Side-chain swaps in a minibinder against uroporphyrinogen-III synthase

The target is uroporphyrinogen-III synthase from Methanomassiliicoccales.

Target sequence: MKKVVAIIGPSERWMPLCREHRQLADFVCASPLRAEPNDDSNFSLFLIDMFSGRFDVLVATCPTAIEALVTMAKRRKMLDRAKEAMGRAELVVIGDRTAQSAQRHGLKVSSIAPESTTEALVQHLGSQARRGTVALLRSDQGSKRLVEDLKATGWKVEDVPVYSLLLDEGEDMQDIMERLDRGDIDALVFPTPAHTQAFLVQLEERSGEDEALSLLEGLTIAAMGQETRERLEAYGIEVNVVPEKAEPSALLRKLMGHLDV

Starting binder sequence: RRRRRRRRFFRRRFRDELRRLRRQARRFMRRLRRFIRQLRRDDDDDGEDLFFVHSLVVNFFKQFFRRRRRIIRRFRREFLD

Computed backbone of the complex, before any changes:
């Protein structure tokens, strides 16, 4: 009777929001990706550089980068010193969620770059009168173009992959795949291009390319924004729902309206 | 002949990986010496600073030797194959 909506994203972020709609649909969540902190010698080099005052600016591109940095600093029993050193530099974060993550951990945020596009960050740092060295605290999947564009504005750039995005083939994802095989899913929600790509890779590995597309026929497909929509459409999947704002609440509300519930 | 070519390839890769690892250690030591000089200028509580420097060194070389062991282990496996 109720529609079944599968969210291809982390349960911790999505399930609280899904509860607001539980009378209208059943929700299952699984992320095809997990973030693994890169606690390695590169992080050691970043730390000694930061403690030495090498960086004028630290950029955290997402909440996961903040969490990875804090996790690794805690494991090394250096969190208090790391926070002090970060306070001596200018901490720039991309977006309000990243700012909230930083503030939750007691990190002083110097500025919030508008929107989470690479062009906005380049413009933000490029508008500053002084130049120096910036460390990018981000995933190992970050665009090299961002590094090149920042260098073109006169910044020295240290690209610090504080976490890796790894495929996660856990039980929750297996459950979604089994539900797809049985026809027990009415809608799929894709929050990012990376989650979309990882899901499609896993589906193809399981079922083959032609069968993967067949399994998705007839389903309502929701994408968080145009970049995710474009990734799905490039694969041959028609997208039915895209919210006006790239926010989970807006996406879920529009999806519920589309499903006529 | 294939075995001989394969051994030369693995030896070169092994040497290159060890060189990269040694370069990382040299970079770390340069940065550490710079940091120690900065701490001496501040004339702060040297006891806590010394412990902190020791922790940085211990953490780095823990990862360094772990990585070195992996390289050697992989070389032994591939060389004997």
């Amino acid at each position: 009777m109720k529609k079944v909506v599968a969210i291809i994203g982390p349960s911790e972020r999505w399930m609280p929001l899904c509860r607001e709609h539980r009378q209208l649909a059943d929700f299952v969540c699984a992320s095809p990706l997990r973030a693994e902190p890169n606690d390695d010698s590169n992080f050691s080099l970043f730390l000694i550089d930061m403690f030495s005052g090498r960086f004028d600016v630290l950029v955290a591109t997402c909440p996961t980068a903040i969490e990875a940095l804090v996790t690794m600093a805690k494991r090394r029993k250096m969190l208090d010193r790391a926070k002090e050193a970060m306070g001596r530099a200018e901490l720039v974060v991309i977006g309000d969620r990243t700012a909230q993550s930083a503030q939750r951990h007691g990190l002083k945020v110097s500025s919030i770059a508008p929107e989470s596009t690479t062009e906005a960050l380049v413009q933000h740092l490029g508008s500053q009168a002084r130049r120096g060295t910036v460390a990018l605290l981000r995933s190992d999947q970050g665009s090299k173009r961002l590094v090149e564009d920042l260098k073109a504005t006169g910044w020295k750039v240290e690209d610090v992959p504080v976490y890796s995005l790894l495929l996660d083939e856990g039980e929750d994802m297996q459950d979604i795949m089994e539900r797809l095989d049985r026809g027990d899913i009415d809608a799929l929600v894709f929050p990012t291009p990376a989650h979309t790509q990882a899901f499609l890779v896993q589906l193809e590995e399981r079922s083959g390319e032609d069968e993967a597309l067949s399994l998705l026929e007839g389903l309502t497909i929701a994408a968080m924004g145009q970049e995710t929509r474009e990734r799905l459409e490039a694969y041959g999947i028609e997208v039915n729902v895209v919210p006006e704002k790239a926010e989970p609440s807006a996406l879920l509300r529009k999806l519920m309206g589309h499903l006529d519930v | 002949r294939r075995r001989r070519r394969r051994r030369r390839f693995f030896r070169r890769r092994f040497r290159d990986e060890l060189r990269r690892l040694r370069r990382q250690a040299r970079r770390f030591m340069r940065r550490l010496r710079r940091f120690i000089r900065q701490l001496r200028r501040d004339d702060d509580d040297d006891g806590e600073d010394l412990f902190f420097v020791h922790s940085l060194v211990v953490n780095f070389f823990k990862q360094f030797f772990r990585r070195r062991r992996r390289i050697i282990r992989r070389f032994r496996r591939e060389f004997l194959d």

All structures and binding effects described here are computed predictions, not experimental measurements.

Mutant 1. Phe28Pro + Glu48Arg is predicted to bind far less tightly than the starting design. Originally, binder Phe28 in helix 1 rests against target Leu45 and Ile48, while binder Glu48 in helix 2 makes a backbone hydrogen bond to target Arg81. The mutant cannot be placed on the target reliably, so its contacts are unknown. Proline removes an aromatic ring and tends to disrupt helices, and the new arginine could repel target Arg81. Either might be responsible. Neither swap is kept, and the starting sequence remains the working design.

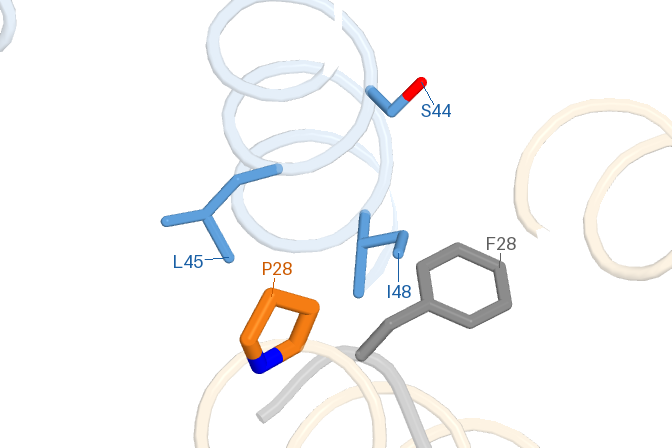
Phe28Pro beside target Ser44, Leu45 and Ile48, with the old side chain in gray, the new one in orange and target residues in blue. Throughout, dashed lines are the polar contacts of just the one model drawn; only those that persist from model to model count as bonds in the text.

Mutant 2. Arg67Asp, modelled against the target, gives a gain in affinity. Binder Arg67 in helix 2 has no lasting contact, whereas aspartate hydrogen-bonds to both the backbone and the side chain of target Ser41. That serine lies where a target helix emerges from a loop, a setting likely to suit a short carboxylate that accepts hydrogen bonds. The new bonds seem to outweigh the loss of one between binder Gln63 and the backbone of target Asp39. Asp67 enters the working design.

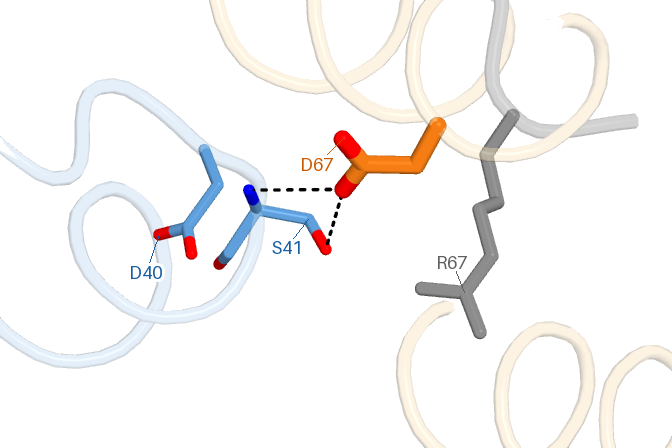
Arg67Asp with target Asp40 and Ser41.

Mutant 3. Under Gln24Thr + Asn59Gln, interaction with the target is predicted to be favoured. In helix 1, binder Gln24 hydrogen-bonds to target Ser41 and Asn42 and touches Leu45. Threonine keeps the Asn42 bond and the Leu45 contact, but now simply sits against Ser41. In helix 2, binder residue 59 leans on target Arg76 as either amide. The compact, helix-packed threonine may fit better, or glutamine may help through its longer reach and greater helix propensity, but the effects cannot be separated. Both swaps are carried forward.

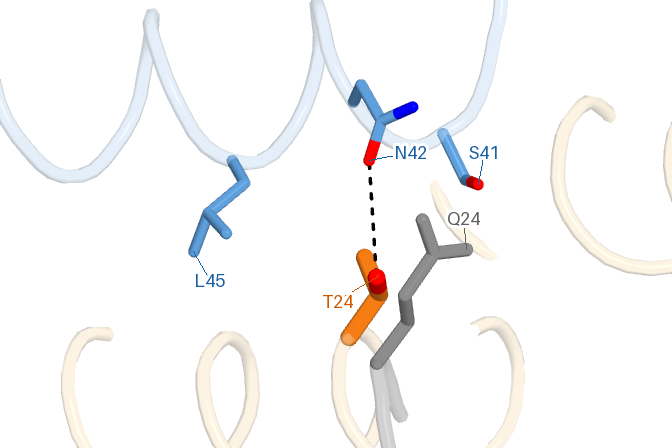
Gln24Thr with target Ser41, Asn42 and Leu45.

Mutant 4. With Gln63Ala, the binder is expected to hold the target more avidly. Binder residue 63 in helix 2 touches target Asp40 and Ser41 both before and after, so a methyl group is enough for that contact. Nearby, binder Arg66 gains a salt bridge to target Asp39, though it also approaches the positively charged target Arg76. Binder Arg27 loses a salt bridge to target Glu158 and moves clear of target Arg54. A small, helix-favouring residue plausibly lets helix 2 settle against the target loop. Ala63 joins the working design.

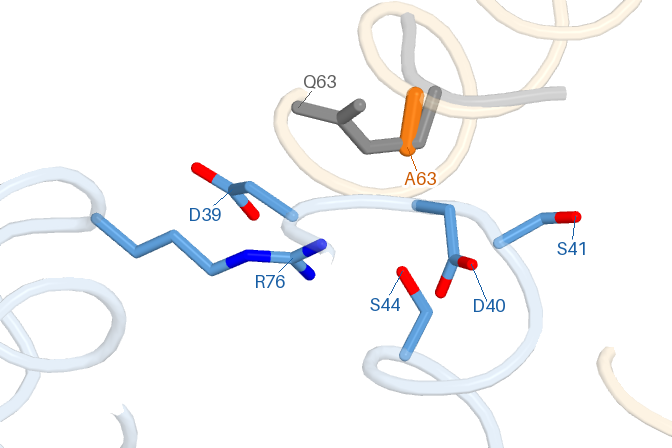
Gln63Ala with target Asp39, Asp40, Ser41, Ser44 and Arg76.

Mutant 5. Per the model, binding after Arg31Asn moves neither up nor down appreciably. Binder Arg31 in helix 1 lies against target Ile48 and forms a salt bridge with target Asp49, but is also close to the like charge of target Arg54. Asparagine still touches Ile48 and hydrogen-bonds to the aspartate. Giving up an attraction and a repulsion together may roughly balance out. Elsewhere, binder Arg27 regains its bridge to target Glu158 while binder Arg66 loses its bridge to target Asp39. The working design keeps Arg31.

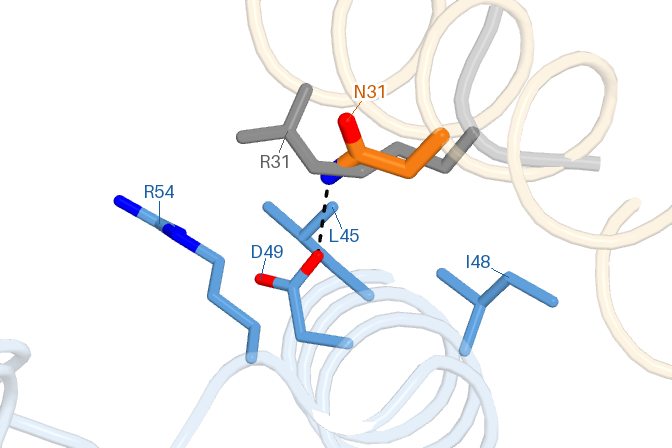
Arg31Asn with target Leu45, Ile48, Asp49 and Arg54.

Mutant 6. Should Phe60His be made, recognition of the target is predicted to continue much as before. Binder Phe60 in helix 2 covers target Ser41 and Ser44. Histidine reaches only Ser44, and binder Ala63 also slips away from Ser41. These serines are small and polar, which may explain why a smaller, more polar ring serves about as well. Phe60 stays.

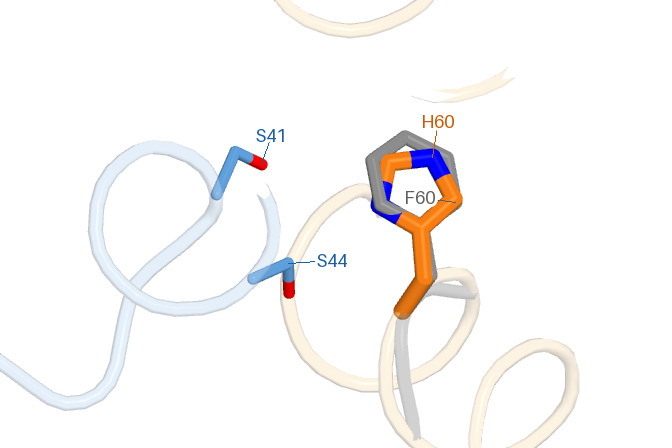
Phe60His with target Ser41 and Ser44.

Mutant 7. Taken alone, Phe64Val is predicted to bind about as tightly as the working design. Binder residue 64 in helix 2 only grazes target Ser41 with either side chain, and binder Phe60 loses its contact with that serine in the mutant. The large ring at 64 apparently adds little at this edge of the interface. The swap is not taken up.

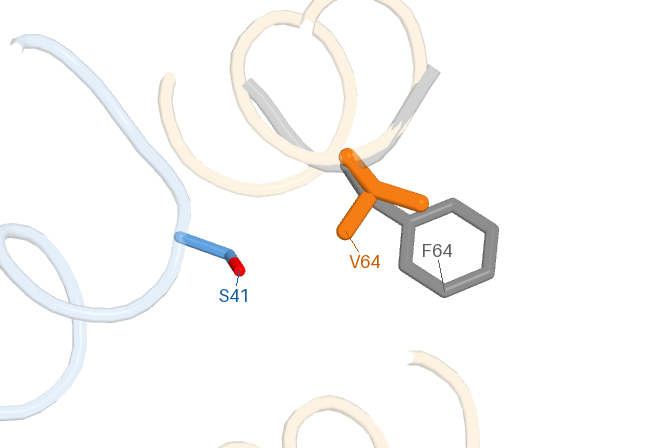
Phe64Val with target Ser41.

Mutant 8. Glu17Gln, modelled against the target, gives essentially no change in affinity. Binder residue 17 in helix 1 makes no persistent target contact as acid or amide, so its charge probably matters little. Binder Arg27 again picks up target Glu158 and binder Arg66 releases target Asp39. Since even a remote swap brings this exchange, these salt bridges look loosely held. Glu17 is retained.

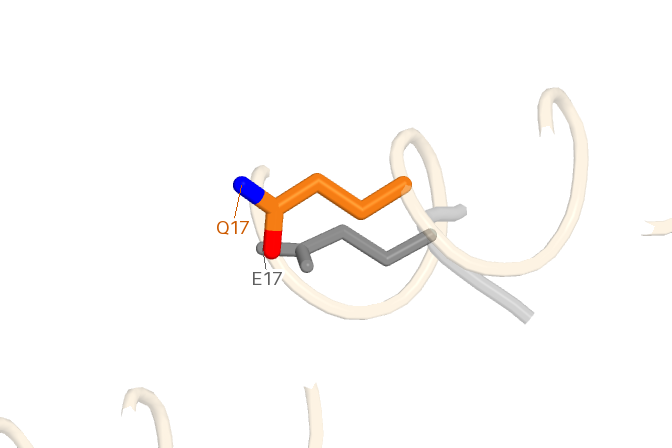
Glu17Gln, with no target residue near enough to be drawn.

Mutant 9. Under Leu32His, interaction with the target is expected to be largely unaffected. Both side chains at this helix 1 position merely brush target Ile48, probably too lightly for the added polarity to matter. Several other contacts shift without net effect: for example, binder Thr24 regains a hydrogen bond to target Asn42 that comes and goes between models, while binder Gln59 loses contact with target Met78. The working design keeps Leu32.

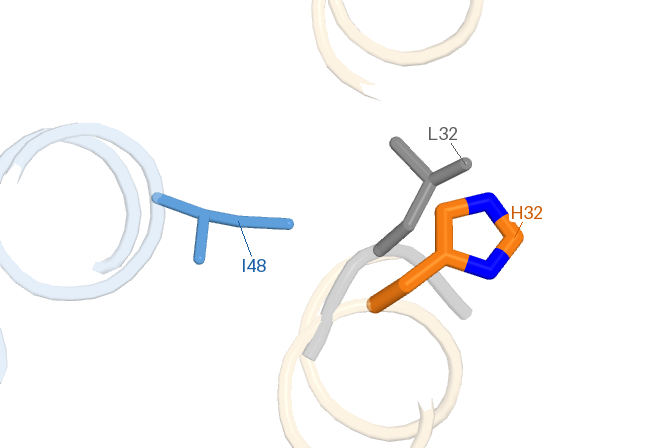
Leu32His with target Ile48.

Mutant 10. With Asp49Asn, the binder is predicted to hold the target just about as before. Binder Asp49 in helix 2 forms a salt bridge with target Arg81, which the neutral asparagine hardly reaches. The pair seems to contribute little, as is common where water competes for surface charges. The binder keeps its aspartate.

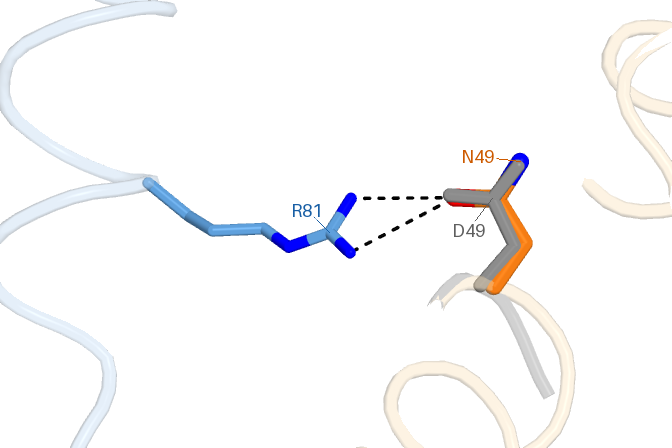
Binder Asp49Asn with target Arg81.

Mutant 11. Per the model, binding after Phe52Gln moves downward relative to the working design. Binder Phe52 in helix 2 nestles against target Phe51, Met78 and Arg81. Glutamine still touches Phe51 and adds a hydrogen bond to Arg81, but no longer reaches Met78. The salt bridge to target Arg81 passes from binder Asp49 to binder Glu48, and binder Arg27 pairs with target Glu158. The likely cost is the loss of a broad nonpolar face against the target's phenylalanine and methionine, which the new polar contacts do not repay. Phe52 stays.

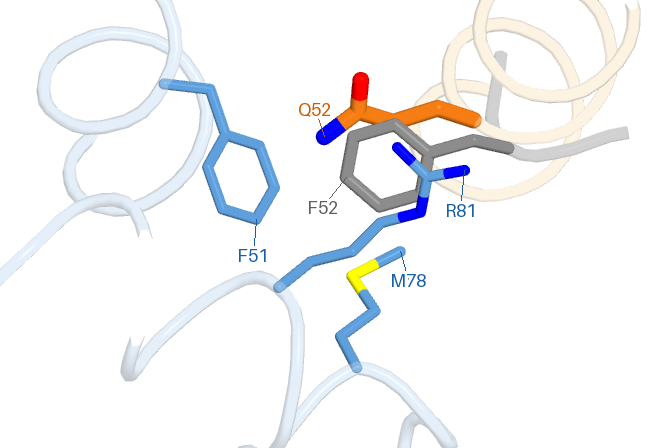
Phe52Gln with target Phe51, Met78 and Arg81.

Mutant 12. Should Val58Arg be made, predicted recognition of the target continues practically unaltered. Neither valine nor arginine at this helix 2 position keeps up a contact with the target, which probably explains why the added length and charge are tolerated. Binder Thr24 bonds to target Asn42, and binder Arg66 again loses its salt bridge to target Asp39. Val58 is retained.

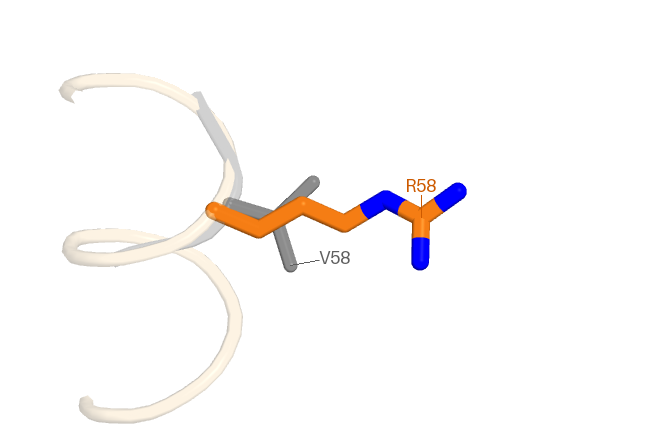
Val58Arg, with no target residue near enough to be drawn.

Mutant 13. Taken alone, Arg66Gln is predicted to bind roughly as tightly as the working design. Binder Arg66 in helix 2 engages target Asp39 through a salt bridge and a hydrogen bond to its backbone, while sitting near target Arg76. Glutamine only skims Asp39, but also removes the repulsion, and the two effects may cancel. This suggests that the Arg66 bridge is not the main source of the predicted gain from Gln63Ala. Arg66 stays.

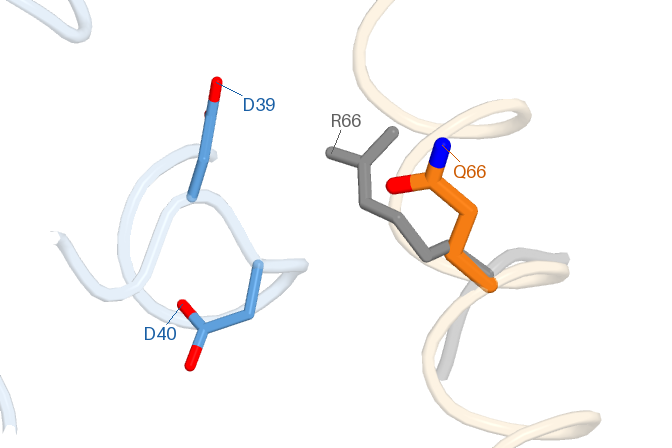
Arg66Gln with target Asp39 and Asp40.

Mutant 14. Asp49Glu, modelled against the target, leaves affinity about the same. The longer acid in binder helix 2 preserves the salt bridge to target Arg81. Aspartate, asparagine and glutamate thus all fare alike here, suggesting that neither charge nor reach is decisive. The swap is not adopted.

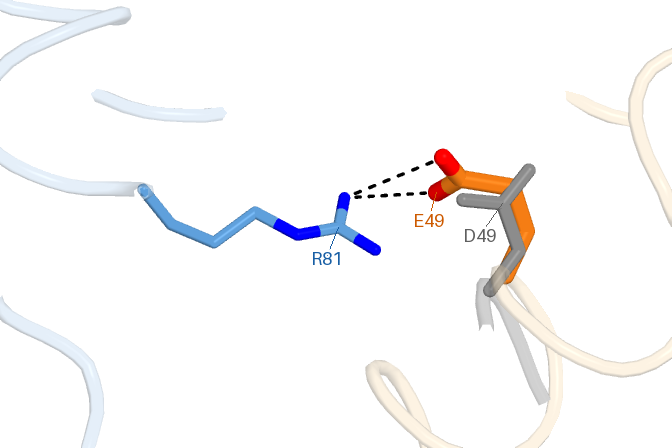
Binder Asp49Glu with target Arg81.

The best design overall is mutant 4, carrying Gln24Thr + Asn59Gln + Gln63Ala + Arg67Asp. It has a confidently modelled interface and is predicted to bind far better than the starting design.

Final binder sequence: RRRRRRRRFFRRRFRDELRRLRRTARRFMRRLRRFIRQLRRDDDDDGEDLFFVHSLVVQFFKAFFRDRRRIIRRFRREFLD

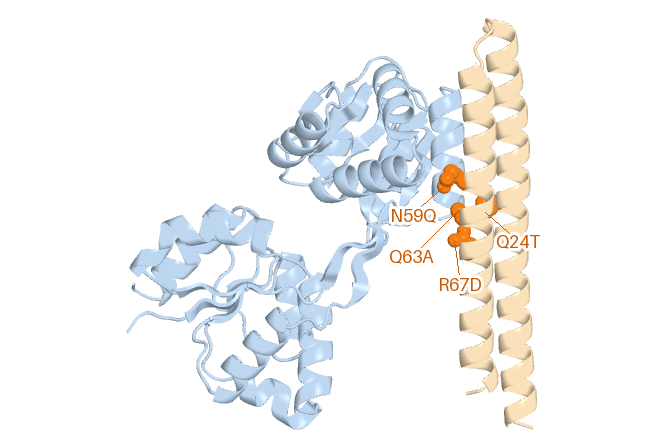
The whole final complex, with the target in pale blue, the binder in pale orange and side chains that differ from the start as orange spheres.

The predictions favour nonpolar cover for the target's helical surface at Leu45, Ile48, Phe51 and Met78. Binder Phe28, Phe35, Phe52 and Leu56 supply much of it, with the clearest evidence for an aromatic ring at 52. Positions 35 and 56 are untested, as is binder Gln38, which hydrogen-bonds to the backbone of target Ser52. Around target Asp40 and Ser41, the models prefer short side chains: alanine at binder 63 and a hydrogen-bond-accepting aspartate at 67, even with the like charge of target Asp40 nearby. Threonine at 24 and glutamine at 59 are favoured as a pair.

The salt bridges from binder positions 31, 49 and 66 each appear dispensable, and positions 17, 32, 58, 60 and 64 tolerate the swaps tried. The predictions argue against trading the ring at binder 52 for a polar amide, and most strongly against combining a proline at 28, within helix 1, with an arginine at 48, near target Arg81.